# Minibinder variants against DNA-binding protein Tneu_1679

The target is DNA-binding protein Tneu_1679 from *Pyrobaculum neutrophilum*.

Target sequence: MAEGGYEDRELEELRRKKLEELQKKAELERQAQIAAAQRRIALKKILTPAALARLDNIRVVRPELAEALEQQLIALASSGRVRVPIDEDTLKEILEAVYSQSKREYRFRL

Starting binder sequence: SSVDEAVRLAEKYLRKEDPEKLIAVLKSVRLKNLEDVMNRVDVDEESKEKFKGYLMGMIIVKVLHREERAEGGGEEEDD

Here is the predicted structure of the unmutated complex.
Amino acid sequence: MAEGGYEDRELEELRRKKLEELQKKAELERQAQIAAAQRRIALKKILTPAALARLDNIRVVRPELAEALEQQLIALASSGRVRVPIDEDTLKEILEAVYSQSKREYRFRL
Amino acid sequence: SSVDEAVRLAEKYLRKEDPEKLIAVLKSVRLKNLEDVMNRVDVDEESKEKFKGYLMGMIIVKVLHREERAEGGGEEEDD
Repeated sequence: MAEGGYEDRELEELRRKKLEELQKKAELERQAQIAAAQRRIALKKILTPAALARLDNIRVVRPELAEALEQQLIALASSGRVRVPIDEDTLKEILEAVYSQSKREYRFRL
Repeated sequence: SSVDEAVRLAEKYLRKEDPEKLIAVLKSVRLKNLEDVMNRVDVDEESKEKFKGYLMGMIIVKVLHREERAEGGGEEEDD
């Protein structure tokens, strides 16, 4: 009884700690989902549907670039430094400017 | 050249953590030269990540200003 009582107490503490960890993990996932939804809502106000679709395509291939671009667009729009909405042609120009050196080839001999 | 000076000033204001002056430097650089400035700046990785953020934002602004000038009846400028 006493030995079983100590083991039951340790088992119950382990179970409670595991439940606390699962609850913390679930809360972090919920917070991440809320943040992602808020970010998506902001982007829908900043980009036309066609521009948003293009950004989504970039996210599949270059997720780091898409995230960086999203962060800058949201920051600039919230500070009032850019006019919105940004259409697909304008987004393409932004992307071309970001990639300009990678698309160029040196044609002259050194 | 203006790129050489822009690199020097960008390094200075990144090290001083003066974003307003850094933004002013980036405004003075032609859009086509901003990547070159980025590649030549020699600062630590944390400062480089901050610079990438400012640079991306400035590229967006310059593209949008180029669009506005074209709509406004277009003064011709070199990029």

All complexes described here are computer models, and the binding outcomes drawn from them are predictions, not measurements.

## The middle of binder helix 4

The binder variant p.Gly53Tyr + p.Ile60Met has lower predicted affinity than the starting design. Originally, the Gly53 backbone hydrogen-bonds to target Gln72, and Ile60 rests on a hydrophobic patch formed by target Leu69, Leu73, Leu76 and Ile94. The variant cannot be placed reliably on the target, so its contacts are uncertain. The starting design remains the current lead.

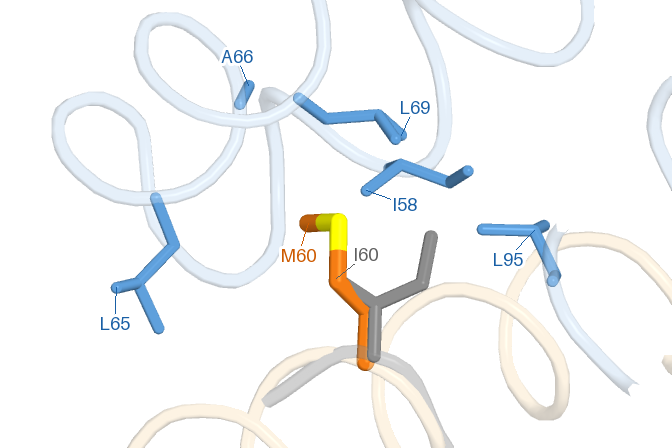
Binder p.Ile60Met, with the old binder overlaid on the new pose, the old side chain in gray, the new in orange, and target Ile58, Leu65, Ala66, Leu69 and Leu95 in blue. Here and below, any dashes link polar atoms that lie close in one sampled model; the text counts only contacts that most of the models share.

With p.Ile59Val + p.Ile60Met, the modelled interaction gets weaker. Binder Ile59 initially only grazes target Ala97 and Val98, and the variant again lacks a dependable binding mode. Flexible methionine may fit the hydrophobic patch less well than branched isoleucine, although its effect is not isolated.

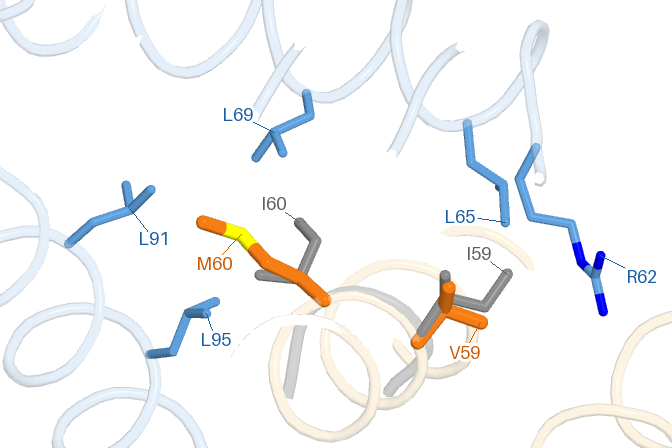
Binder p.Ile59Val + p.Ile60Met, with the old binder overlaid on the new pose, beside target Arg62, Leu65, Leu69, Leu91 and Leu95.

The pair p.Ile60Val + p.Glu67Thr is computed to be unfavorable. Threonine removes a negative charge near target Glu93, while valine shortens the side chain facing the hydrophobic patch. Lost packing could outweigh any electrostatic relief, but the pose is too uncertain to tell.

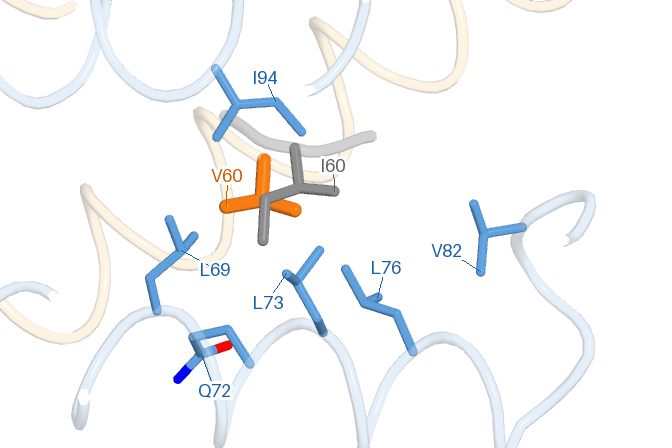
Binder p.Ile60Val with target Leu69, Gln72, Leu73, Leu76, Val82 and Ile94.

Variant p.Ile59Asp + p.Ile60Val is less likely to bind, by the model. It introduces a charge where binder Ile59 bordered nonpolar target residues, and no trustworthy pose emerges. Every variant so far replaces binder Ile60, suggesting that this residue matters, though each carries a second substitution. None is carried forward.

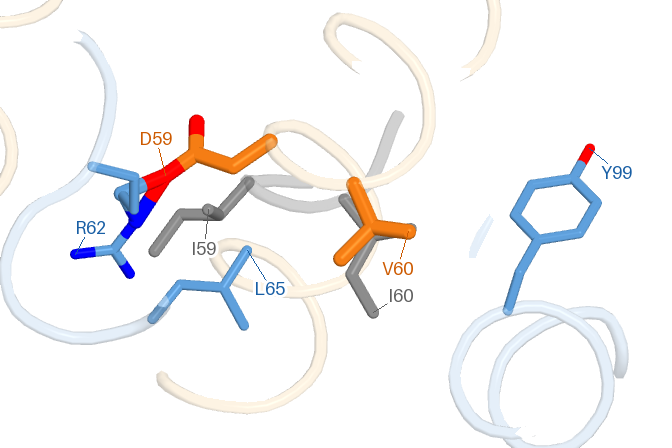
Binder p.Ile59Asp + p.Ile60Val, with the old binder overlaid on the new pose, beside target Arg62, Leu65 and Tyr99.

## Binder helices 3 and 4 around target Glu93 and Gln101

For p.Glu35Asn + p.Glu67Arg, predicted affinity is much higher, and this variant becomes the current lead. In binder helix 3, Asn35 lies against target Gln101 as glutamate did. In helix 4, Arg67 replaces a like-charge pairing with a salt bridge to target Glu93, hydrogen-bonds to target Thr90 and packs against both. Binder Glu68 also gains contact with target Arg83. Turning repulsion into attraction is a plausible explanation, but Asn35 may contribute too.

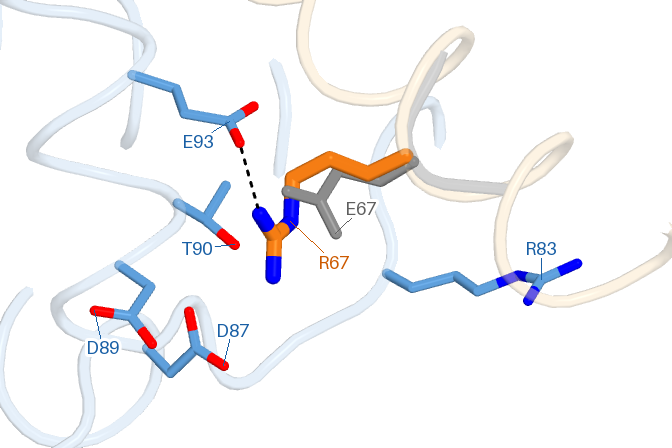
Binder p.Glu67Arg with target Arg83, Asp87, Asp89, Thr90 and Glu93.

Adding p.Asn39Lys + p.Arg67His to the current lead is expected to hurt. Binder position 39 trades a glancing contact with target Gln101 for packing against Ser102. Binder His67 hydrogen-bonds to target Thr90 and Glu93 but lacks the salt bridge. Because histidine is mostly uncharged at neutral pH, the result may reflect a need for positive charge here.

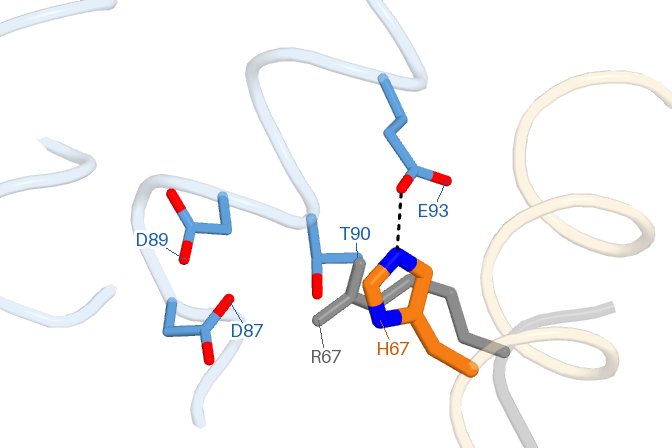
Binder p.Arg67His with target Asp87, Asp89, Thr90 and Glu93.

The substitutions p.Asn33Leu + p.His65Arg lower predicted affinity. Binder position 33 makes no lasting target contact in either form, while Arg65, unlike histidine, brushes target Arg81. Elsewhere, like charges approach each other: binder Lys32 nears target Arg104, and binder Asp36 nears target Glu105. These pairings may be costly, and packing against target Gln72 and Arg83 is also reduced.

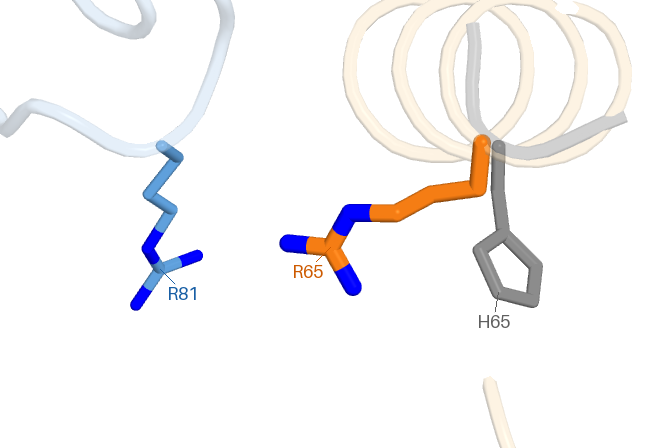
Binder p.His65Arg with target Arg81.

With p.Asn33Asp + p.Arg67Lys, the modelled interaction is essentially unchanged, so the current lead stands. Binder Asp33 does not engage the target. Binder Lys67 keeps the packing and the salt bridge to target Glu93 but loses the hydrogen bond to target Thr90, suggesting that charge matters more than that bond. New contacts from helix 3 to target Arg104 and Tyr106 could, however, mask a loss.

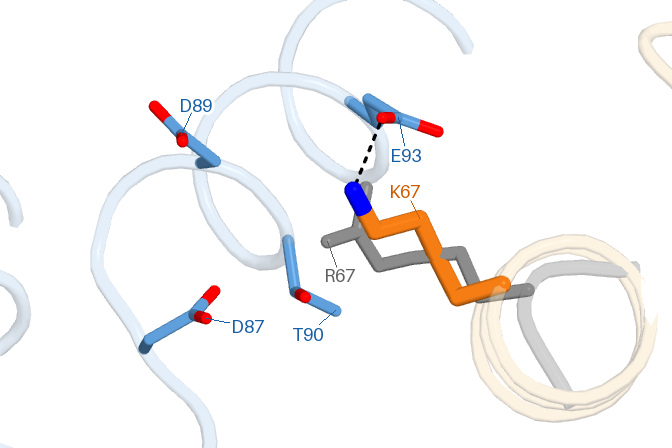
Binder p.Arg67Lys with target Asp87, Asp89, Thr90 and Glu93.

Variant p.Asn33Asp + p.Asn35Leu is computed to be unfavorable. Binder Asp33 again stays out of contact. Binder Leu35 keeps the packing against target Gln101, adds a backbone hydrogen bond to it and reaches target Arg104. Salt bridges form to target Glu105 and Arg107, while binder Gly53 loses its hydrogen bond to target Gln72. That loss may matter, but the contacts do not clearly explain the result.

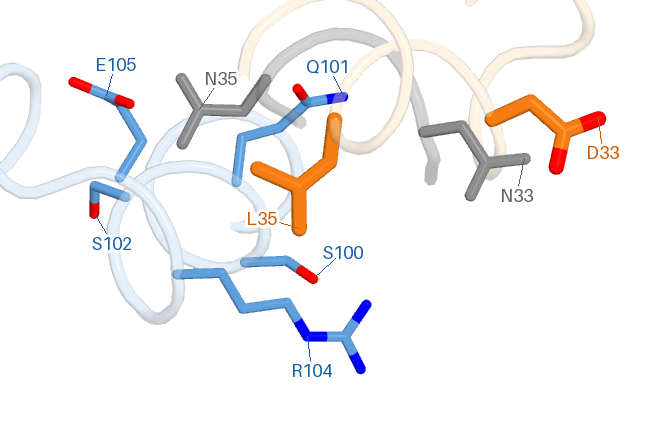
Binder p.Asn33Asp + p.Asn35Leu with target Ser100, Gln101, Ser102, Arg104 and Glu105.

The pair p.Val63Ile + p.Arg67Lys leaves predicted affinity about level and is not retained. Binder Ile63 sits against target Glu93 and Ile94 as valine does, so the extra carbon appears tolerated. Binder Lys67 again preserves the salt bridge to target Glu93, supporting the inference that either long, positive side chain can serve.

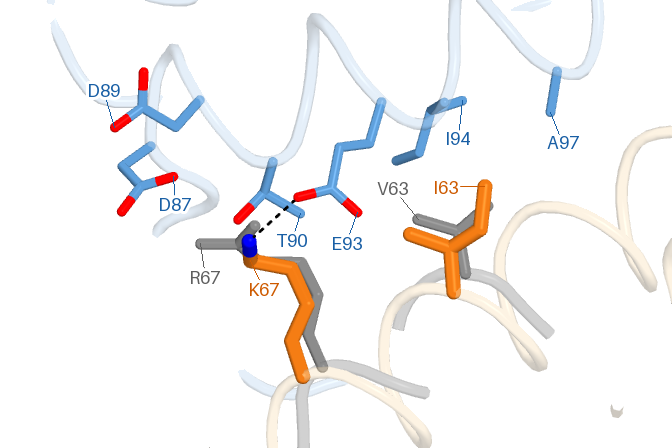
Binder p.Val63Ile + p.Arg67Lys with target Asp87, Asp89, Thr90, Glu93, Ile94 and Ala97.

A binder carrying p.Leu31Lys + p.Asn35Tyr is less likely to bind, by the model. Its position 31 moves from target Ala97 to Gln101, and its position 35 from target Gln101 to Ser102 and Arg104. Neighboring binder residues gain contacts with the target's C-terminal end. Losing the nonpolar contact of binder Leu31 may be responsible, as may a larger, more hydrophobic residue at 35.

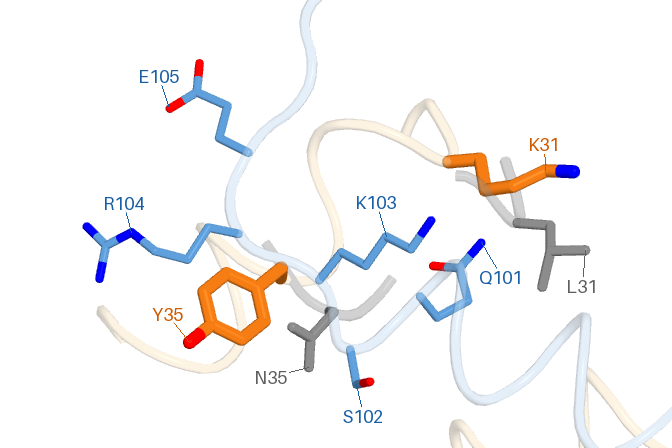
Binder p.Leu31Lys + p.Asn35Tyr, with the old binder overlaid on the new pose, beside target Gln101, Ser102, Lys103, Arg104 and Glu105.

## Binder helix 4 from target Gln72 to the Arg83 loop

With p.Gly53Asn + p.Glu68Gln, the modelled interaction gets weaker. Binder Asn53 retains the backbone hydrogen bond to target Gln72, and binder Gln68 still touches target Arg83 but without glutamate's salt bridge. The binder shifts, gaining contacts with target Tyr106, Arg107 and Phe108 while losing some packing against Gln72 and Val98. A side chain at 53 may hinder the close approach that glycine allows, though the two substitutions cannot be separated.

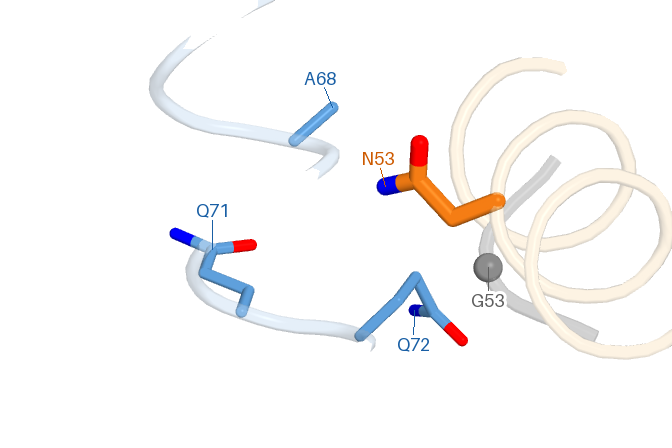
Binder p.Gly53Asn with target Ala68, Gln71 and Gln72.

Variant p.Asp36Lys + p.Val61Met is computed to be roughly neutral and is not carried forward. Binder position 36 exchanges a faint contact with target Gln101 for one with Glu105. The longer binder Met61 keeps target Leu76 and extends to Arg81, while binder Ile59 and Ile60 lose some packing. These gains and losses may cancel.

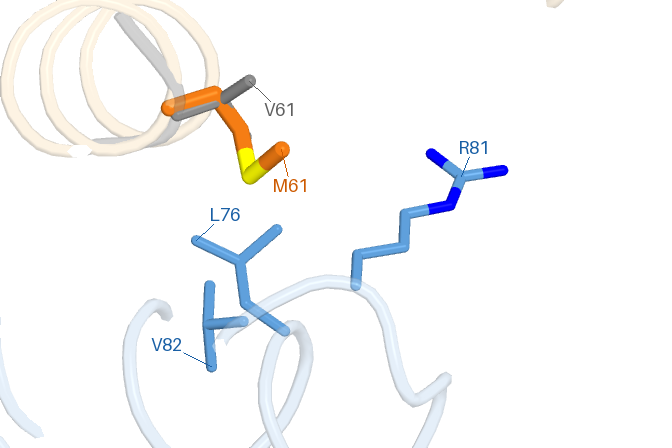
Binder p.Val61Met with target Leu76, Arg81 and Val82.

The substitutions p.Glu45Pro + p.Leu64Val raise predicted affinity, and both enter the current lead. Binder position 45 has no persistent target contact before or after, and Val64 meets target loop residues Val82 and Ile86 just as leucine does. The contacts therefore do not explain the gain. Valine may fit the loop more comfortably, or proline may act by restricting the binder's backbone.

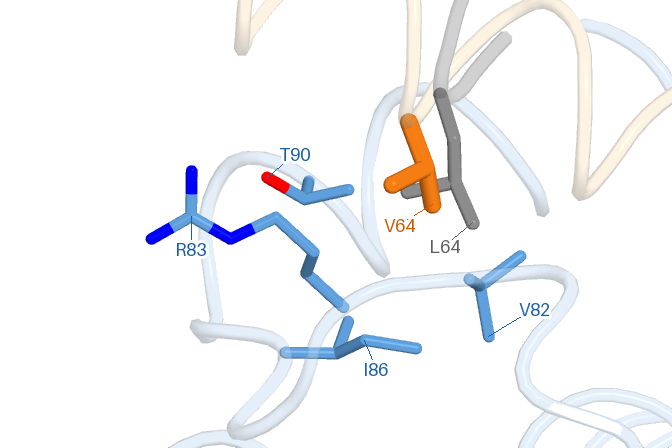
Binder p.Leu64Val with target Val82, Arg83, Ile86 and Thr90.

Adding p.Leu55Val + p.Glu68Ala is expected to help, and this variant becomes the current lead. Neither residue at binder position 55 engages the target consistently. Binder Glu68 packs against target Arg83 in the preceding lead, whereas Ala68 only skims it. An acidic partner for Arg83 thus seems dispensable, but the contacts leave the source of the improvement unclear.

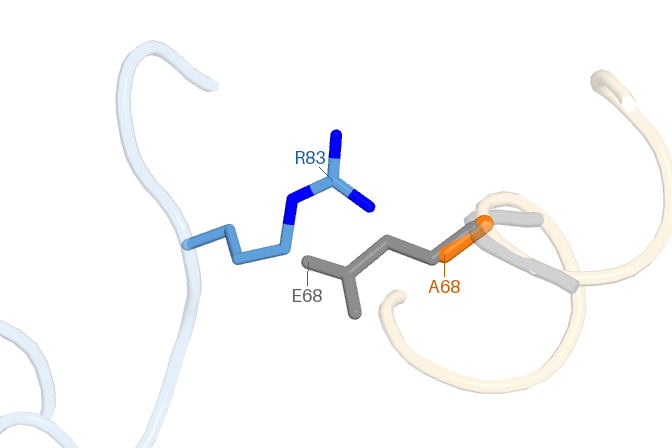
Binder p.Glu68Ala with target Arg83.

## The whole interface

The best design of the series carries p.Glu35Asn + p.Glu45Pro + p.Leu55Val + p.Leu64Val + p.Glu67Arg + p.Glu68Ala. Its predicted affinity is much higher than that of the starting design, and its interface is modelled with confidence.

Final binder sequence: SSVDEAVRLAEKYLRKEDPEKLIAVLKSVRLKNLNDVMNRVDVDPESKEKFKGYVMGMIIVKVVHRRARAEGGGEEEDD

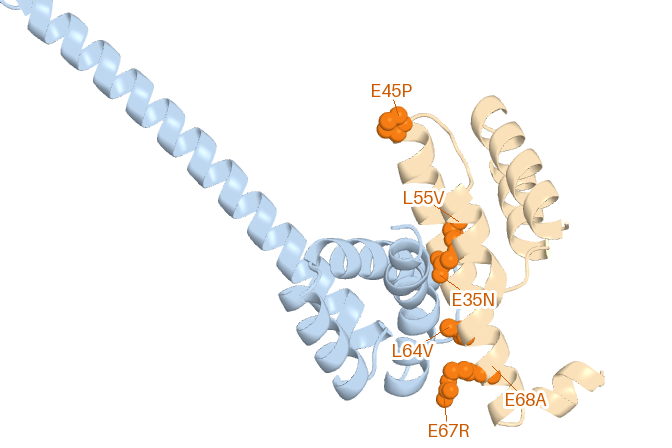
The whole final complex, with the target in pale blue, the binder in pale orange and side chains that differ from the start as orange spheres.

The predictions favor a hydrophobic face on binder helix 4, centered on Ile60 against target Leu69, Gln72, Leu73, Leu76 and Ile94. Around it, binder Met56 covers target Ala68, Leu69 and Gln72, while binder Ile59, Val61 and Val63 meet target Val98, Leu76 and Ile94, respectively. Binder Val64 supplies a compact nonpolar contact to target Val82 and Ile86. Somewhat larger nonpolar side chains appear tolerated at binder positions 61 and 63.

Beside this face, the predictions favor positive charge opposite target Glu93, supplied by binder Arg66 and by arginine or lysine at 67. Small polar residues fit helix 3 in the final model, where binder Asn35 hydrogen-bonds to the backbone of target Ala97 and binder Asn39 to target Gln101. Alanine suffices at binder position 68.

Since all substitutions come in pairs, the cautions are inferences. In the binder, the predictions argue against replacing Ile60 or Gly53, putting charge at 31 or 59, placing leucine or tyrosine at 35, and leaving position 67 acidic or uncharged. Extra contacts with the target's C-terminal end accompany no gain in predicted affinity.